The target was a pyridoxamine 5'-phosphate oxidase family protein from Actinomycetota.

Target sequence: MTVQTWLVDLSGDECARLLEAAVVGRLGVVIQGRPEIFPVSHVYDAESGSVAFPTGGHTKIHAALEWPWVAYEIDGLDESAETAWSVQVVGRAEEITDLELIERLSRLRAERVRWISGESVRWLRIVAVKVSGRRIQAVSPE

Starting minibinder sequence: GDDDDDDDDEERLALIFAMMLAVAEALENGEMTPDQAFILLGMFFQAWLDHAEENGGRAELTKDDLEILRSYQKFKREYFAQ

A model of the two together, with the target as the first chain:
């Protein structure tokens, strides 16, 4: 049995909904002139359109703030694998210093993923320059 | 050959999904960390989407390919929950 697929671009609103629903992605950063990719668990702030995530690495947070252009990618598929999608955010990373915002984002993240208490973390967000997405739909032959 | 284009596309798709399966097997065998597997599986997932885009949005998936995608989704859920 084979399944034919076809691809469509996602709207900005669809990308935002997917970013809000997803909890993990792949962050691309440049560290000392070299690209590196890290798995990251994020929170999406729909009001500002920003992806935010905690970081515990002191050296890596400094490098990302010195060369702040980053890419962030999420993907997923439904239970039947009839719909698959990918969303990419390109933008600039900046540190969040507003403690009330950090507390709210930390609470939202803790509701969705396990968190080891007691670790001191800093938060980054991506100020998006481009958000793009695509969806592939499979049509099952009968 | 004018009819060979479909065979080349199927071969490329088969390679992409074979690589996804190889990553899953390396993870199960302890030869790859979950972080490494997550990154590599994402790369091959993107290769699948790129292939579809290059072919007018069309790609034909086998039953085995669909099972590989379901395994990828299960891995992501477990990676988060753990």
């Amino acid at each position: 049995m084979t399944v034919q697929t076809w691809l469509v671009d996602l709207s900005g609103d669809e990308c935002a909904r997917l970013l809000e629903a997803a909890v993990v992605g792949r962050l691309g950063v440049v560290i000392q002139g070299r690209p590196e990719i890290f798995p990251v668990s994020h929170v999406y702030d729909a009001e500002s359109g920003s992806v935010a995530f905690p970081t515990g690495g002191h050296t890596k947070i400094h490098a990302a703030l010195e060369w702040p252009w980053v890419a962030y990618e999420i993907d997923g598929l439904d239970e039947s694998a009839e719909t698959a999608w990918s969303v990419q955010v390109v933008g600039r990373a900046e540190e969040i210093t507003d403690l009330e915002l950090i507390e709210r984002l930390s609470r939202l993240r803790a509701e969705r993923v396990r968190w080891i208490s007691g670790e001191s973390v800093r938060w980054l967000r991506i100020v998006a320059v481009k958000v793009s997405g695509r969806r592939i739909q499979a049509v099952s032959p009968e | 050959g004018d009819d060979d284009d479909d065979d080349d596309d199927e071969e490329r798709l088969a390679l992409i999904f074979a690589m996804m399966l190889a990553v899953a097997e390396a993870l199960e065998n302890g030869e790859m960390t979950p972080d490494q597997a997550f990154i590599l599986l994402g790369m091959f997932f993107q290769a699948w989407l790129d292939h579809a885009e290059e072919n007018g949005g069309r790609a034909e998936l086998t039953k085995d390919d669909l099972e590989i995608l379901r395994s990828y989704q299960k891995f992501k859920r477990e990676y988060f929950a753990q």

All structures, and all reported gains, losses and neutral effects, were computational estimates rather than measurements.

Design 1 carried Gln46Lys, which was annotated as affinity-neutral in the prediction. In the binder's second helix, Gln46 had hydrogen-bonded to target Glu73, Ser86 and Arg134. Lysine lost these bonds and placed its positive charge near that of Arg134, so the polar network appeared dispensable. The starting sequence remained the incumbent.

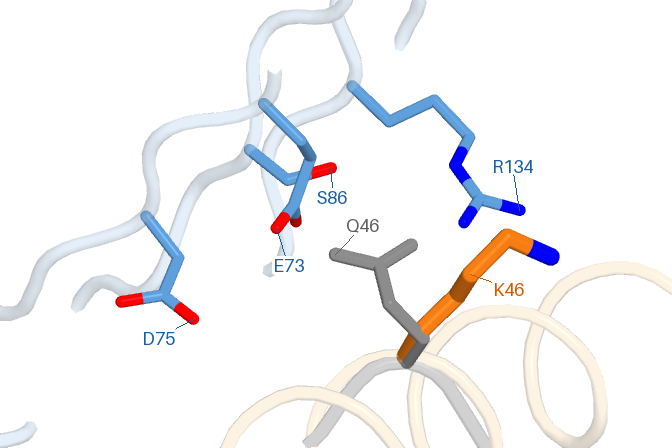
Gln46Lys with target Glu73, Asp75, Ser86 and Arg134; close-ups show the old side chain in gray, the new one in orange and target residues in blue. In every panel, a dashed line is a polar contact in that particular model; some don't hold up in repeat predictions, and the text doesn't count them.

Design 2 introduced Phe80Ala, and scoring suggested better binding to the target. Phe80, in the third helix, had rested against target Val23, Val24 and Val113. Alanine kept the Val24 contact and formed a backbone hydrogen bond to target Arg112. The smaller side chain may have let the helix end settle more comfortably. This design became the incumbent.

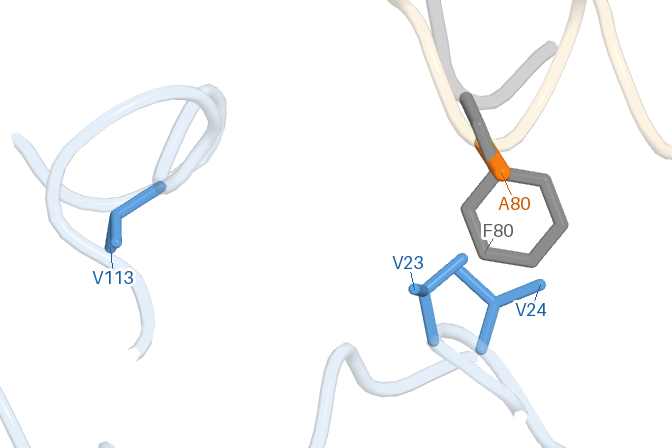
Phe80Ala with target Val23, Val24 and Val113.

In design 3, the prediction was that recognition of the target would deteriorate should Phe45Lys be made. Phe45, in the second helix, had packed against target Asp75 and Ala84. Lysine retained both contacts and added a salt bridge to Asp75 and hydrogen bonds to the backbone of target Gly76 and Trp85. These probably failed to repay the loss of the aromatic ring and the cost of partly burying a charge. The edit was dropped.

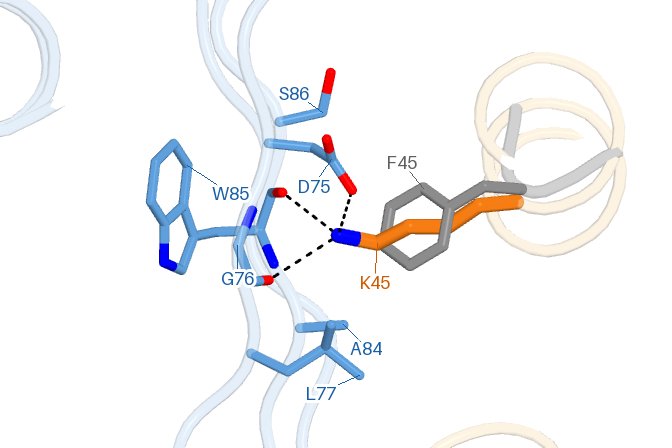
Phe45Lys with target Asp75, Gly76, Leu77, Ala84, Trp85 and Ser86.

According to the prediction for design 4, Glu60Asp made the binder better at holding the target. Glu60, on the binder's strand, had touched target Gln4. Aspartate contacted both Val3 and Gln4 and hydrogen-bonded to the backbone of target Thr5, although binder Ala59 lost its backbone pairing with Thr5. The shorter side chain may have fitted more closely against the target's N-terminal strand. The edit joined Phe80Ala in the incumbent.

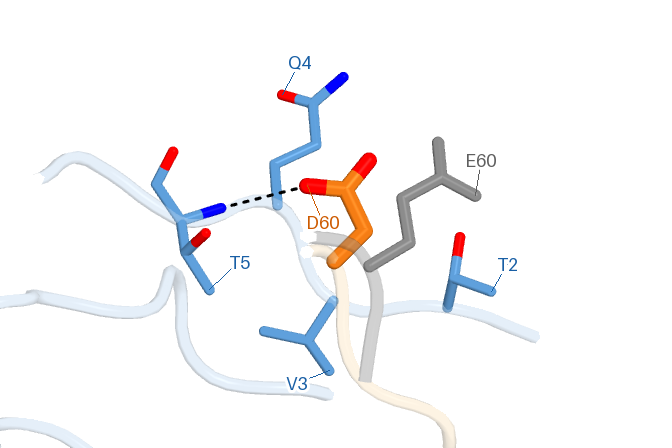
Glu60Asp with target Thr2, Val3, Gln4 and Thr5.

The computed annotation for design 5, Gln46Arg, was affinity-neutral. Arginine exchanged the three hydrogen-bonding partners of glutamine for a salt bridge with target Glu73, and binder Leu49 gained contact with target Ser86. Together with the lysine result, this implied that position 46 tolerated different long polar side chains. The incumbent kept Gln46.

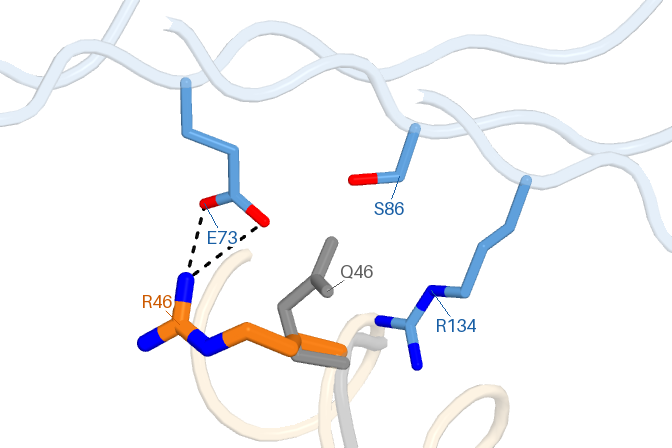
Gln46Arg with target Glu73, Ser86 and Arg134.

Scoring of design 6, Asp35His, suggested poorer binding to the target. Both residues packed against target Pro39 from the second helix. Farther away, binder Ala80 gained contact with target Val24, and binder Gln73 lost a hydrogen bond to the backbone of target Asp78. The contacts offered no clear explanation, and Asp35 was retained.

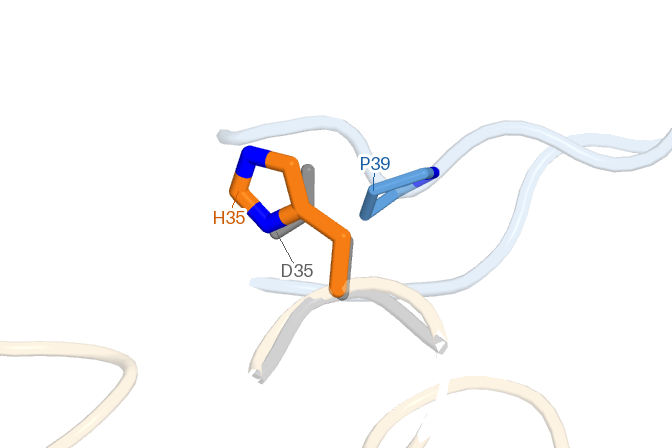
Asp35His with target Pro39.

With Ala59Val, in design 7, recognition of the target was expected to improve. Ala59 had retained one backbone hydrogen bond to target Thr5, and valine restored the backbone-to-backbone pairing as well. Binder Phe45 gained contact with target Trp85, and binder Tyr72 with target Leu77, while Asp60 largely lost its contacts. Valine's preference for extended conformations plausibly steadied the paired strands. This design became the incumbent, carrying Ala59Val+Glu60Asp+Phe80Ala.

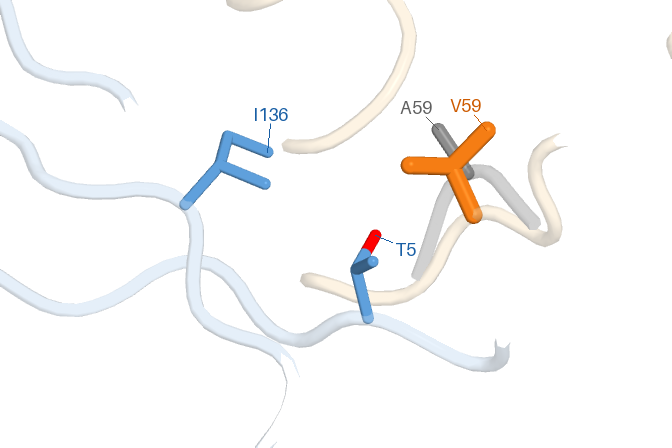
Ala59Val with target Thr5 and Ile136.

Design 8, Asp60Tyr, was predicted to leave the binder worse at holding the target. Asp60 now only grazed target Thr2, Val3 and Gln4. Tyrosine packed against Gln4, but binder Phe45 lost its contact with target Trp85. Since aspartate had also outperformed glutamate, the position seemed to favor a short side chain. The edit was not kept.

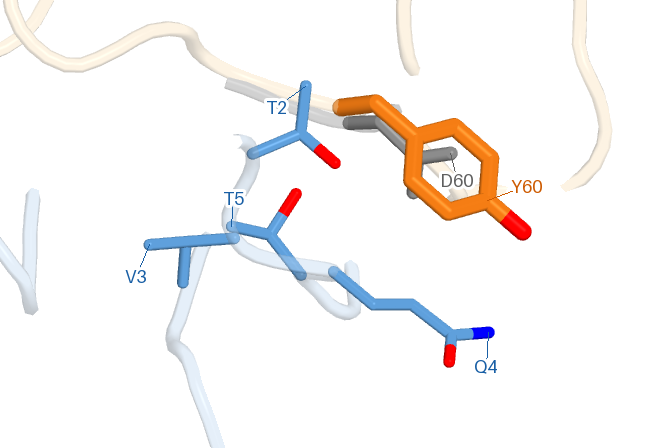
Asp60Tyr with target Thr2, Val3, Gln4 and Thr5.

In design 9, Ala52Leu was annotated as strongly affinity-reducing in the model. Ala52, in the second helix, had lain just within reach of target Leu7 and Ile136. Leucine packed against Ile136, but the contacts of binder Phe45 with target Trp85 and binder Tyr72 with target Leu77 disappeared. The added bulk may have wedged the helix away from its best position. The incumbent was unchanged.

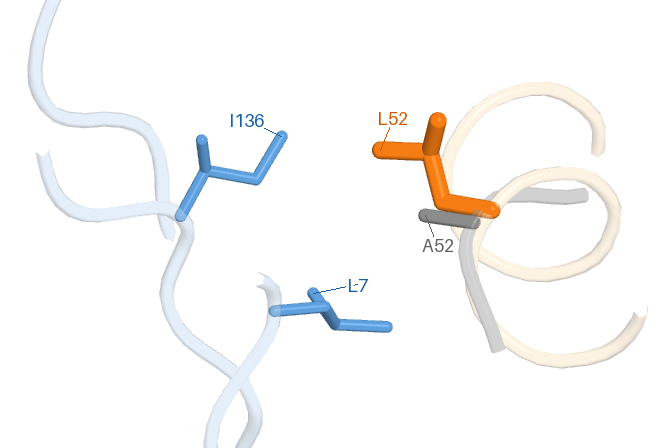
Ala52Leu with target Leu7 and Ile136.

For design 10, scoring Lys76Arg suggested essentially unchanged binding. Lys76, in the third helix, had engaged target Asp75 through packing, a salt bridge and a hydrogen bond to its backbone. Arginine reproduced all three, while approaching the like charge of target Arg26. Either basic residue apparently served, and lysine stayed.

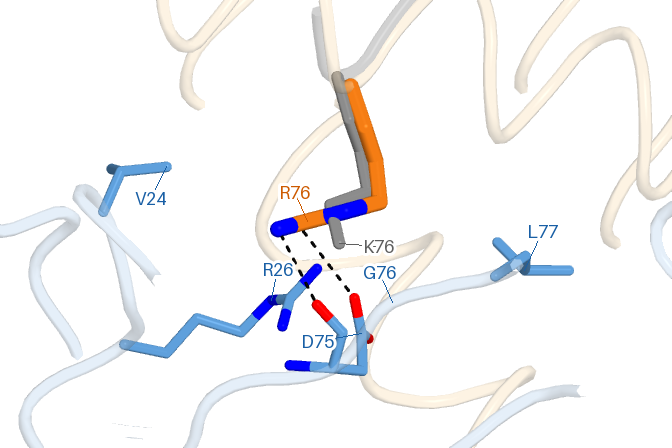
Lys76Arg with target Val24, Arg26, Asp75, Gly76 and Leu77.

Should Leu66Asn be made, as in design 11, recognition was predicted to deteriorate. Leu66, in the third helix, had packed against target Val3 and Glu82, whereas asparagine merely brushed target Ser140. Despite small gains elsewhere, binder Val59 lost its backbone pairing with target Thr5, Leu61 its packing on Thr5, and Phe45 its contact with Trp85. The leucine probably helped hold the two strands together, and it was retained.

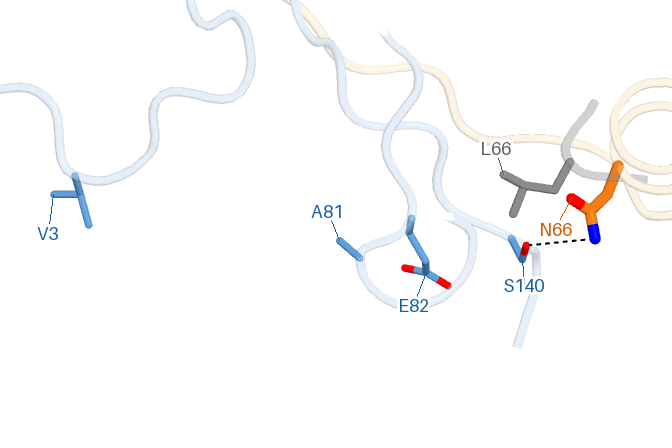
Leu66Asn with target Val3, Ala81, Glu82 and Ser140.

According to the prediction for design 12, Leu66Glu made the binder much worse at holding the target. Glutamate likewise gave up Val3 and Glu82, and the binder shifted on the target. Binder Gly57 exchanged its backbone partner, target Leu7, for Gln137, and Phe45 left target Ala84 and Trp85. Both substitutions pointed to a need for hydrophobic packing at position 66, and repulsion from Glu82 may have added to the penalty here. The incumbent stood.

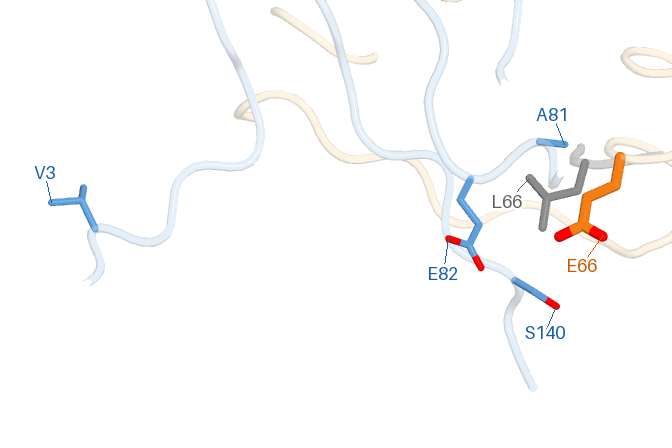
Leu66Glu with target Val3, Ala81, Glu82 and Ser140.

Design 13, Lys76Pro, received a computed annotation of strongly affinity-reducing. Proline lost every interaction with target Asp75 and made only glancing contact with target Val24. Binder Tyr72 also stopped packing against Asp75, and binder Arg70 lost its hydrogen bond to the backbone of target Ser80. Loss of the charge and distortion of the helix could both have contributed. The edit was discarded.

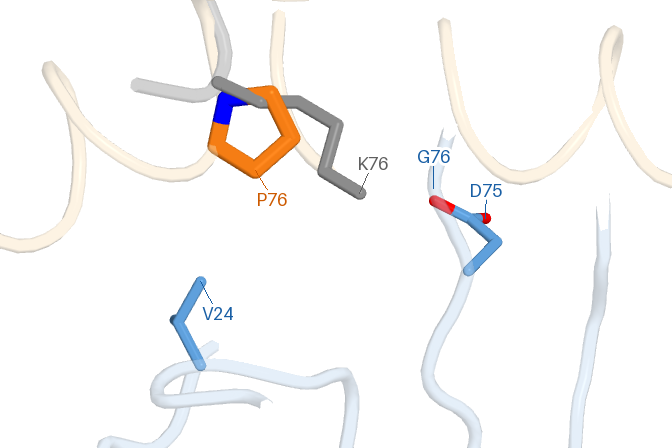
Lys76Pro with target Val24, Asp75 and Gly76.

Scoring Gln73Ala, in design 14, suggested little change in binding. Binder Gln73, in the third helix, had packed against target Leu77 and hydrogen-bonded to the backbone of Leu77 and Asp78. Alanine kept only the packing, and binder Leu66 gained contact with target Ala81. The hydrogen bonds therefore seemed to contribute little. The incumbent kept glutamine.

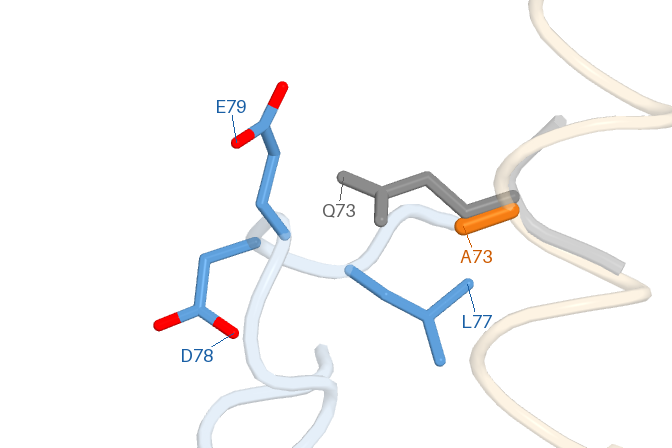
Gln73Ala with target Leu77, Asp78 and Glu79.

In design 15, recognition was expected to deteriorate sharply with Leu49Glu. Leu49, in the second helix, had packed against target Arg134 and Ile136. Glutamate kept both contacts and added a salt bridge to Arg134 and hydrogen bonds to target Ser86, while binder Gln46 lost its bonds to target Glu73 and Ser86. As at position 45, new polar interactions apparently could not replace a hydrophobic side chain. Leucine was retained.

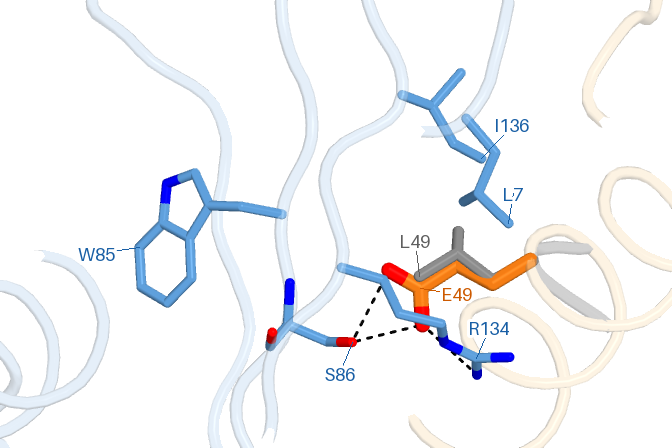
Leu49Glu with target Leu7, Trp85, Ser86, Arg134 and Ile136.

Design 16, Leu49Ser, was predicted to make the binder much worse at holding the target. Serine scarcely reached target Leu7, Ser86, Arg134 and Ile136, and binder Gln46 lost the same bonds as in design 15. Those bonds had appeared dispensable in designs 1 and 5, so the likelier cause in both cases was the loss of leucine's nonpolar surface. The edit was not carried forward.

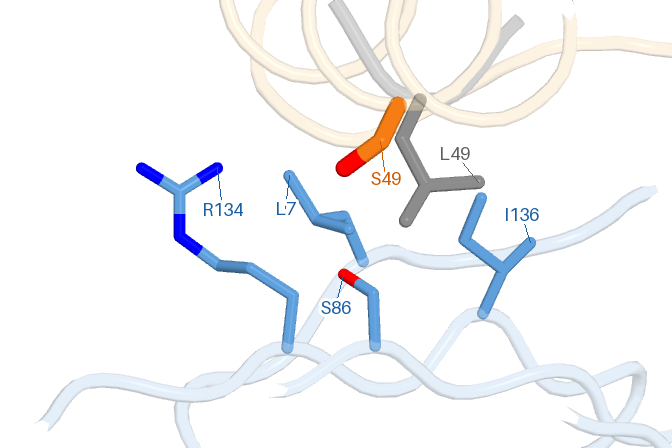
Leu49Ser with target Leu7, Ser86, Arg134 and Ile136.

The best design overall was design 7, Ala59Val+Glu60Asp+Phe80Ala. It was predicted to bind far better than the starting sequence, and its interface was modelled with confidence.

Final sequence: GDDDDDDDDEERLALIFAMMLAVAEALENGEMTPDQAFILLGMFFQAWLDHAEENGGRVDLTKDDLEILRSYQKFKREYAAQ

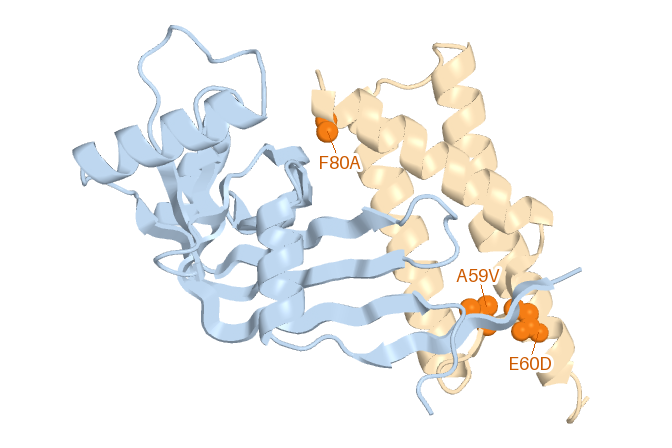
The final complex, with the target in pale blue, the binder in pale orange and the side chains that differ from the start as orange spheres.

The predictions favored a binder anchored by hydrophobic side chains: Phe45 against target Asp75, Leu77, Ala84 and Trp85, Leu49 against Arg134 and Ile136, and Leu66 against Val3 and Glu82. They also favored the strand-forming Val59 paired with target Thr5, and lysine or arginine at position 76 facing target Asp75. Binder Phe38, Ile39, Trp48, Leu61 and Tyr72, and the salt bridges from Asp50 and Glu53 to target Arg134, also supported the modelled interface but were not tested.

Small side chains were preferred at binder positions 52, 60 and 80, and aspartate over histidine at 35, while the hydrogen bonds of Gln46 and Gln73 appeared optional. The predictions weighed against bulk at position 52, proline at 76, and polar or charged replacements for the hydrophobic anchors, even when these formed new salt bridges.